The target was a phage N-6-adenine-methyltransferase, or possibly one domain of it, and the binder was a 76-residue minibinder.

Target sequence: MKNPEIMFSSKTDEWSTPQSFFDKLNAEFDFNLDAAATDENHKCSRYFTAKEDGLTQNWGGCRVFCNPPYSQIEKWAAKAFFETKQDNTLVVLLIPARTDTKYFHNYIAGRAEIRFIKGRLKFGNSKNSAPFPSMVVIFRGPYA

Starting binder: MDDDRDDRDDRDDRDYLLMRIYFIDDDDDLFAEAYYDPEDGTIYIKEIRFNGSDEELINEFFEYLFSAGLRFKLLN

Computed backbone of the complex, before any changes:
């Protein structure tokens, strides 16, 4: 699937994770890699930006937090699924709760633990809740 | 082929996948364990547990699944 909406600024395609929400997840998972970040907005000291392109990197052995560009979720869900075939690899994906999509059925349903978040998150610089519900998707590799 | 001869047993012959689903609230959460049918995308919820104070959380969970477009059925 090509990215059809390049005219959307990176800011409109980026839904920056609320820090308090991340802190709760991080207390549980102790992330050591933020796979889809920017220099201005990263949740881990080790992170990939668009320059490194997390989709091309090896995530093996990492506890990965991933809030991807929502125009490209299928690619990122596939990456999480395949990277967690490696030992000791954990990926926690934060994405809209869309379950009628091809990527949900191809990479998530029956393959990952799903946490549906009641209500709507307040992402980034917005005072308003997101126009979509969110889910946390947890991919666990062997021994993770 | 003759796969339509065992309609009542089709689900038993499939490779269902286990799904673990949580529904998270500030004060309450709910856990559901289900079988996922990869052929048609239906989940079969076999168990629900919750630590909230009432059953309204279960109804909210079902409404959430319906609004998210996930087909589900309850197993007894």

The site centred on the target strand from Glu113 to Ile117, with nearby loops and a helix bearing His105. The binder's first strand paired with that strand through backbone hydrogen bonds, and its second helix lay alongside. Nothing was measured in a lab: all structures and outcomes were computed. Each swap was made in the best design so far, the incumbent, and compared with it.

## Trial 1: Gly41Asn

Engineered into the starting design, Gly41Asn greatly loosened predicted binding. Gly41, in the binder's third strand, had only grazed target His105, whereas asparagine hydrogen-bonded to it. Other contacts shifted, and backbone bonds from binder Arg20 to target Ile114 and binder Ala68 to target Thr99 disappeared. The new bond may have come at the cost of the wider fit.

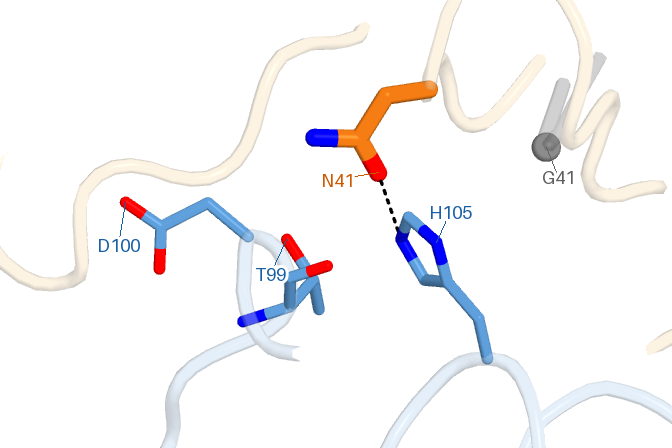
Gly41Asn near target Thr99, Asp100 and His105, with the old side chain gray, the new one orange and target residues blue. These views use one predicted model apiece and draw its polar contacts as dashes; the text follows the consensus of the predictions, so the two can differ.

## Trial 2: Asp26Glu

As for Asp26Glu, the binder was predicted to bind about as well as before. This loop aspartate had brushed target Lys24. Glutamate kept the charge and added reach, yet found no lasting partner, and the starting design stayed.

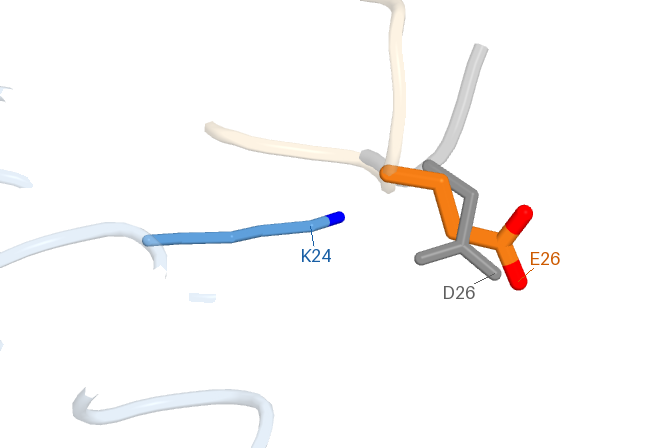
Asp26Glu beside target Lys24.

## Trial 3: Phe23Lys

Phe23Lys was examined, and modelled binding was sharply diminished. The ring, on the binder's first strand, had rested against target Phe116 and Lys118. The variant could not be placed reliably, but replacing a hydrophobic ring with a positive charge beside a target lysine was a plausible cause.

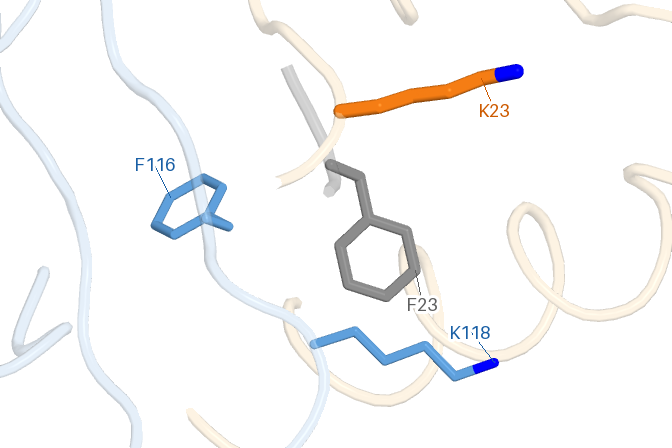
Phe23Lys laid onto the earlier design's pose, with target Phe116 and Lys118.

## Trial 4: Tyr36Ala

The Tyr36Ala swap greatly weakened predicted binding. From the binder's second strand, tyrosine had hydrogen-bonded to target His105 and leaned on both His105 and Ala109. Alanine offered neither the hydroxyl nor the ring. With no dependable model of the complex, their contributions could not be separated.

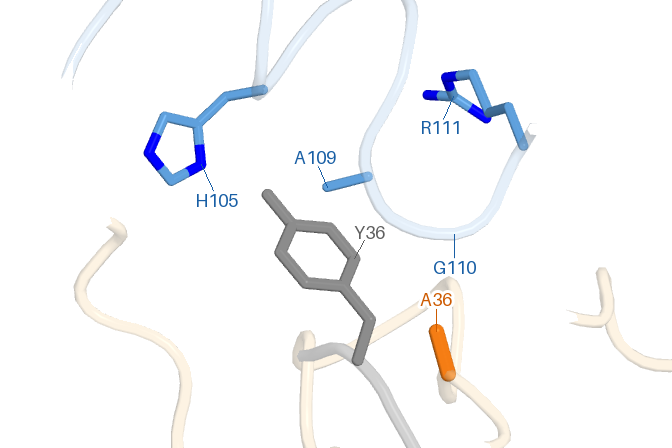
Tyr36Ala with target His105, Ala109, Gly110 and Arg111.

## Trial 5: Tyr22His

With Tyr22His, the binder ended up binding better in the prediction, and this variant became the incumbent. Histidine preserved tyrosine's backbone bonds to target Ile114 and Phe116 and its contact with Glu113 and Arg115. It also hydrogen-bonded to Glu113, suggesting that the shorter ring put a donor within the carboxylate's reach. Meanwhile, a salt bridge to target Lys118 passed from binder Asp25 to Asp28.

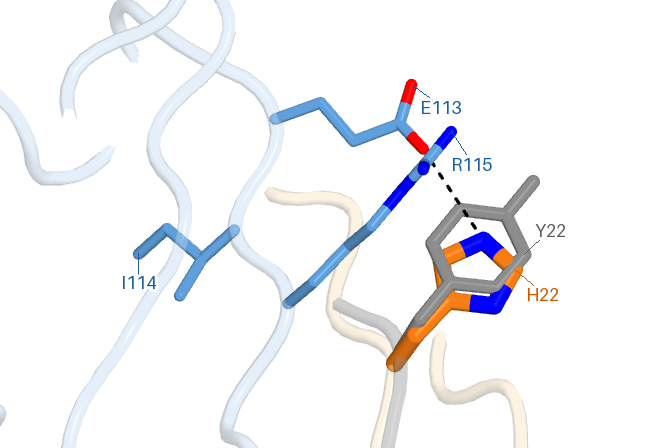
Tyr22His with target Glu113, Ile114 and Arg115.

## Trial 6: Ala68Arg

Ala68Arg enhanced computed binding and joined His22 in the incumbent. Alanine, in the binder's second helix, had hydrogen-bonded through its backbone to target Thr99. Arginine kept that bond, lay along target Ala97 and Thr99, and hydrogen-bonded to the Ala97 backbone. Its length and polar tip probably suited this loop, although contacts also shifted at binder Tyr36 and Tyr64, and binder Leu17 reached target Arg111.

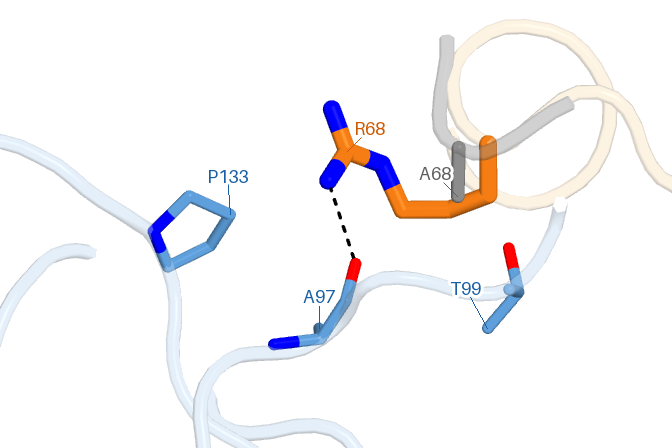
Ala68Arg with target Ala97, Thr99 and Pro133.

## Trial 7: Tyr64Phe

Introduced into the new incumbent, Tyr64Phe preserved predicted binding and was not retained. Both rings, on the binder's second helix, met target Phe116. Phenylalanine also touched target Pro133, as did binder Arg68, without evident benefit. The hydroxyl appeared dispensable in this background.

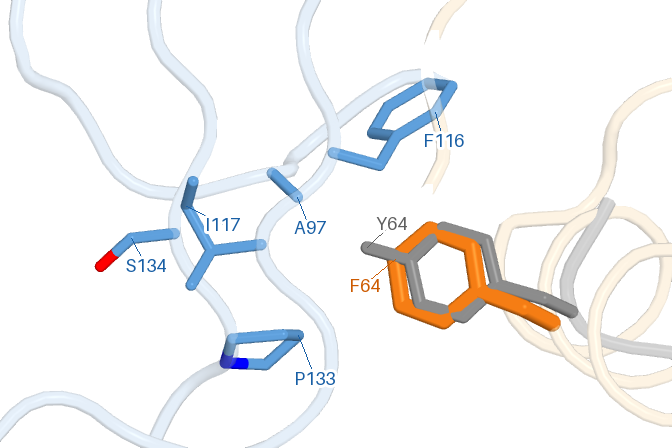
Tyr64Phe with target Ala97, Phe116, Ile117, Pro133 and Ser134.

## Trial 8: Leu17Arg

As for Leu17Arg, predicted binding ended up far worse. Leucine, early in the binder's first strand, had nestled against target Gly110 and Arg111. No trustworthy arrangement emerged for the variant. Lost hydrophobic contact or repulsion from Arg111 could have been responsible.

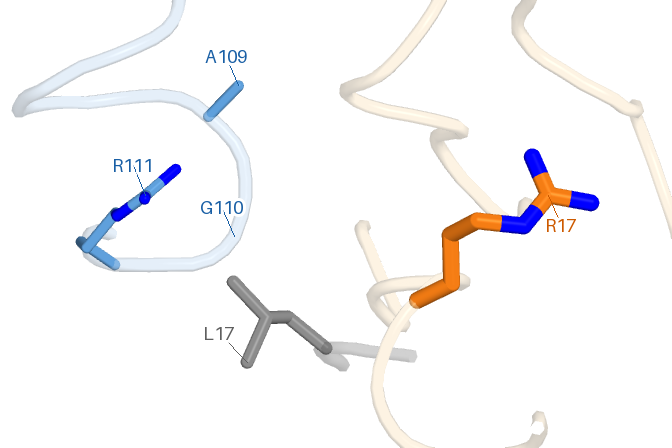
Leu17Arg laid onto the earlier design's pose, with target Ala109, Gly110 and Arg111.

## Trial 9: Met19Ser

Met19Ser was tested, and modelled binding declined. Methionine had extended from the first strand to cover target Ala109 and Gly110, while serine only skimmed Gly110. Binder Leu17 also lost touch with target Arg111. These small target residues seemed to need a longer, nonpolar partner.

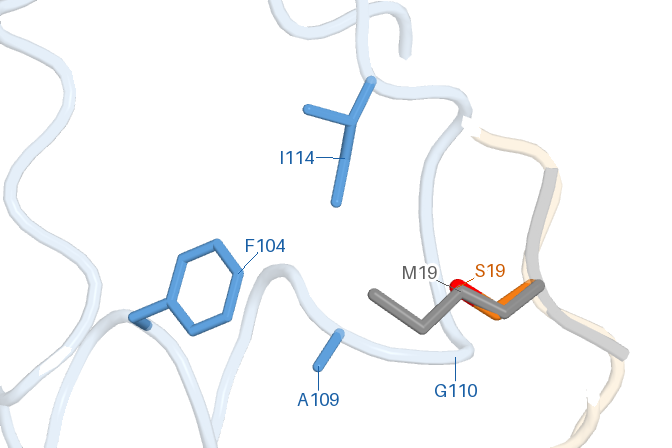
Met19Ser with target Phe104, Ala109, Gly110 and Ile114.

## Trial 10: Gly41Arg

The Gly41Arg swap left predicted binding essentially unchanged and was not carried forward. Arginine settled against target His105, which glycine had scarcely reached. Binder Tyr36 regained close contact with His105, while binder Leu17 left target Arg111. Glycine was thus not indispensable here, and the earlier asparagine result, obtained in a different background, was hard to attribute to size alone.

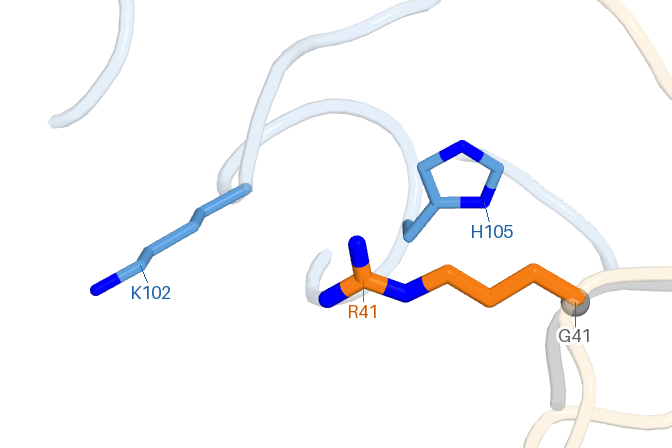
Gly41Arg with target Lys102 and His105.

## Trial 11: Ile21Trp

With Ile21Trp, the binder was expected to bind far worse. Isoleucine had sat against target Phe116 in the middle of the paired strand. The variant yielded no reliable complex, so crowding by the much larger indole remained an inference.

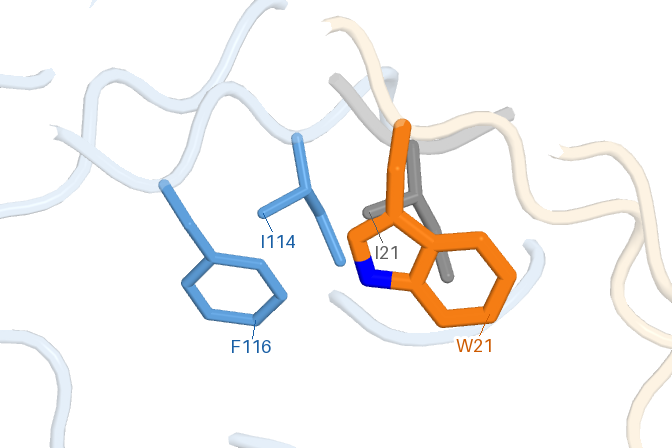
Ile21Trp laid onto the earlier design's pose, with target Ile114 and Phe116.

## Trial 12: Arg20Leu

Computed binding was largely unaffected by Arg20Leu, and the incumbent stood. Both residues made the same backbone hydrogen bond with target Ile114. This first-strand position apparently contributed through its main chain, which would explain why losing the charge mattered little.

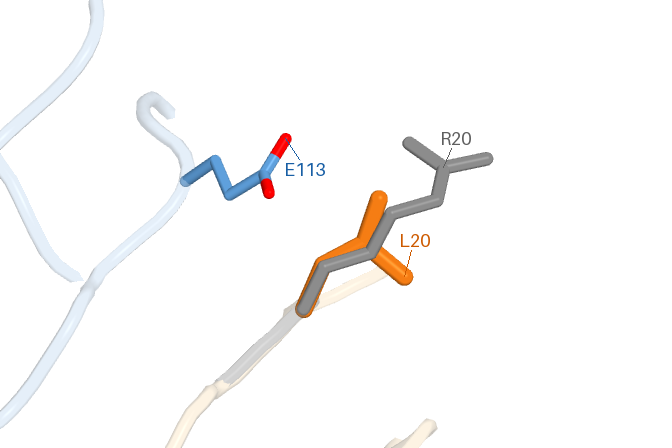
Arg20Leu beside target Glu113.

## Trial 13: Ile21Val

Engineered into the incumbent, Ile21Val maintained predicted binding and was set aside. Valine, one carbon smaller and likewise branched and suited to a strand, still touched target Phe116. Together with the tryptophan result, this suggested a snug space that tolerated trimming but not much added bulk.

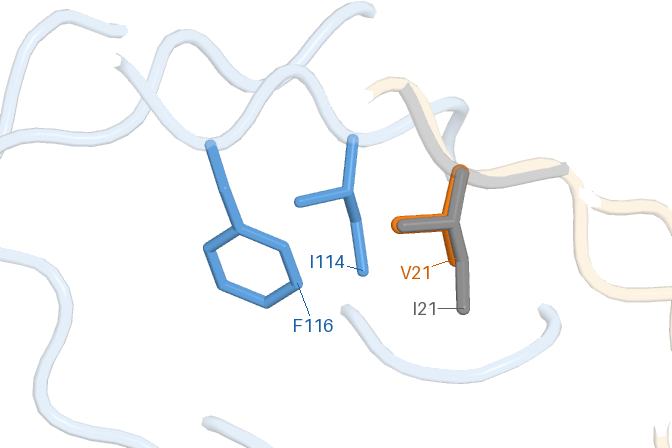
Ile21Val with target Ile114 and Phe116.

## Trial 14: Phe23Met

As for Phe23Met, the binder ended up with weaker predicted binding. Methionine retained the ring's contact with target Lys118. Binder Ile24 gained contact with target Arg115 and Ile117, while binder Leu17 lost target Arg111. The contacts gave no clear explanation, though a flexible chain may have supported this region less well than a flat ring.

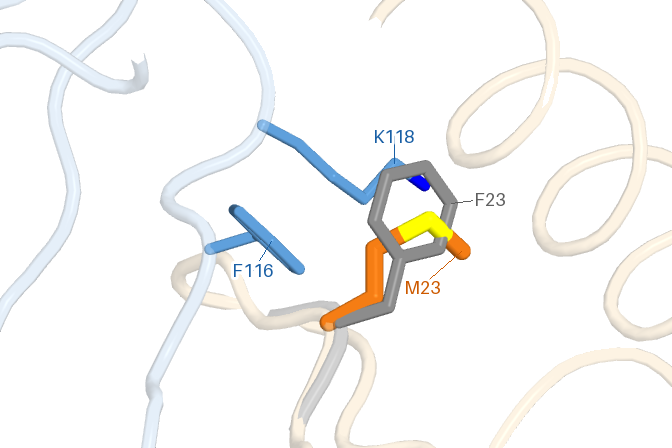
Phe23Met with target Phe116 and Lys118.

## Trial 15: Ile24Gln

Ile24Gln was examined, and modelled binding was reduced. At the end of the first strand, glutamine kept the backbone bonds to target Phe116 and Lys118 and added contact with Ile117. However, binder His22 switched its hydrogen bond from target Glu113 to Arg115, and binder Asp26 lost the salt bridge it made to target Lys24 in the incumbent. Branched isoleucine may have held its neighbours in better positions.

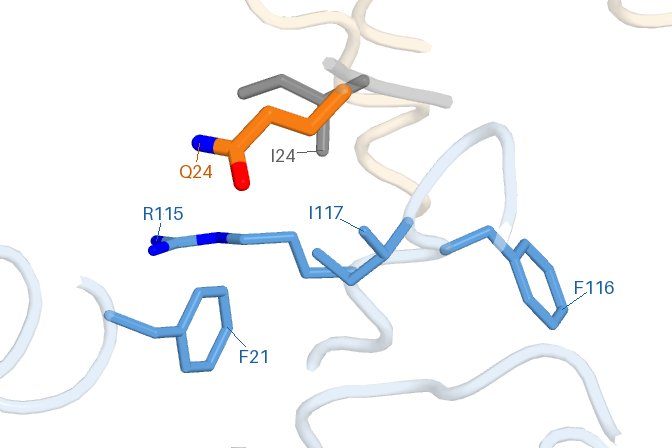
Ile24Gln with target Phe21, Arg115, Phe116 and Ile117.

## Trial 16: Phe23Val

The Phe23Val swap greatly loosened predicted binding. Valine touched target Phe116 as well as Lys118, and other contacts appeared nearby, but salt bridges from binder Asp26 to target Lys24 and binder Asp28 to target Lys118 were lost. Since lysine, methionine and valine all fell short, the ring's size and shape probably mattered, perhaps by bracing the binder's adjoining acidic loop.

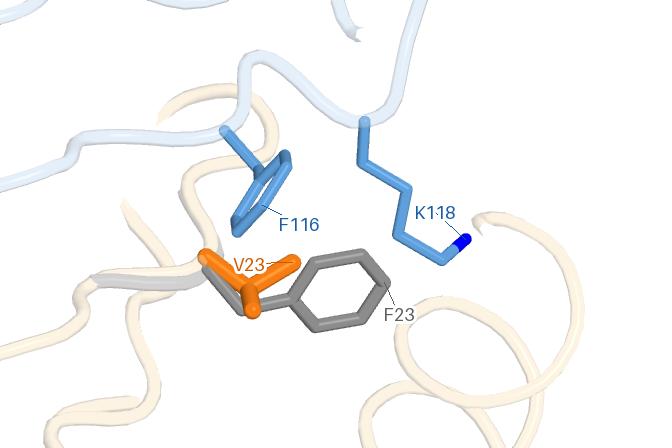
Phe23Val with target Phe116 and Lys118.

## Trial 17: Leu65Lys

With Leu65Lys, predicted binding ended up far worse. Leucine, in the second helix, had only light contact with target Phe116, and lysine made no persistent contact with the target. The salt bridges from binder Asp26 and Asp28 vanished too. So large an effect from so marginal a contact suggested that leucine helped seat the helix within the binder, where a charge would be disruptive.

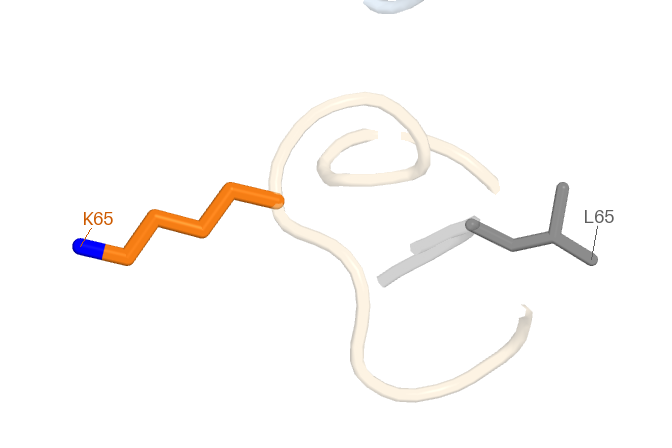
Leu65Lys with the old binder laid onto the new pose and no target residue close enough to be drawn.

## The resulting design

The best design carried Tyr22His/Ala68Arg. It was predicted to bind far better than the start, with a confidently modelled interface.

Final binder: MDDDRDDRDDRDDRDYLLMRIHFIDDDDDLFAEAYYDPEDGTIYIKEIRFNGSDEELINEFFEYLFSRGLRFKLLN

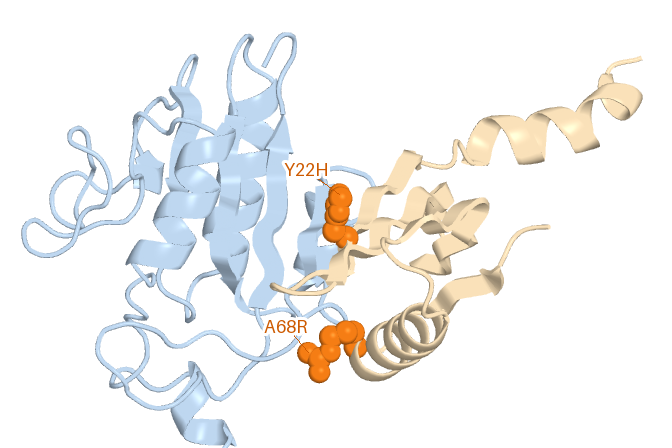
The whole final complex, with the target pale blue, the binder pale orange and the Tyr22His/Ala68Arg side chains as orange spheres.

The predictions favored a binder strand whose residues 20, 22 and 24 paired through the backbone with target Ile114, Phe116 and Lys118. Along that strand, they favored nonpolar Leu17 and Met19 over the target's Ala109 to Arg111 loop, a compact isoleucine or valine at 21 against target Phe116, and histidine at 22 to hydrogen-bond with target Glu113. Phenylalanine at 23 and isoleucine at 24 outperformed their replacements, while position 20 accepted arginine or leucine.

Around the strand, the models favored binder Tyr36 at target His105, leucine at 65, and arginine at 68 reaching the target's Ala97 backbone. Either tyrosine or phenylalanine served at 64. Binder Asp26 paired with target Lys24, and binder Asp28 and Glu60 with target Lys118, although the worth of those salt bridges was never isolated.

The predictions disfavored positive charge at binder positions 17, 23 and 65, tryptophan at 21, small replacements at 19, 23 and 36, glutamine at 24 and asparagine at 41. The favored swaps added a side-chain hydrogen bond while keeping the strand pairing intact; a new contact alone was no guarantee of better predicted binding.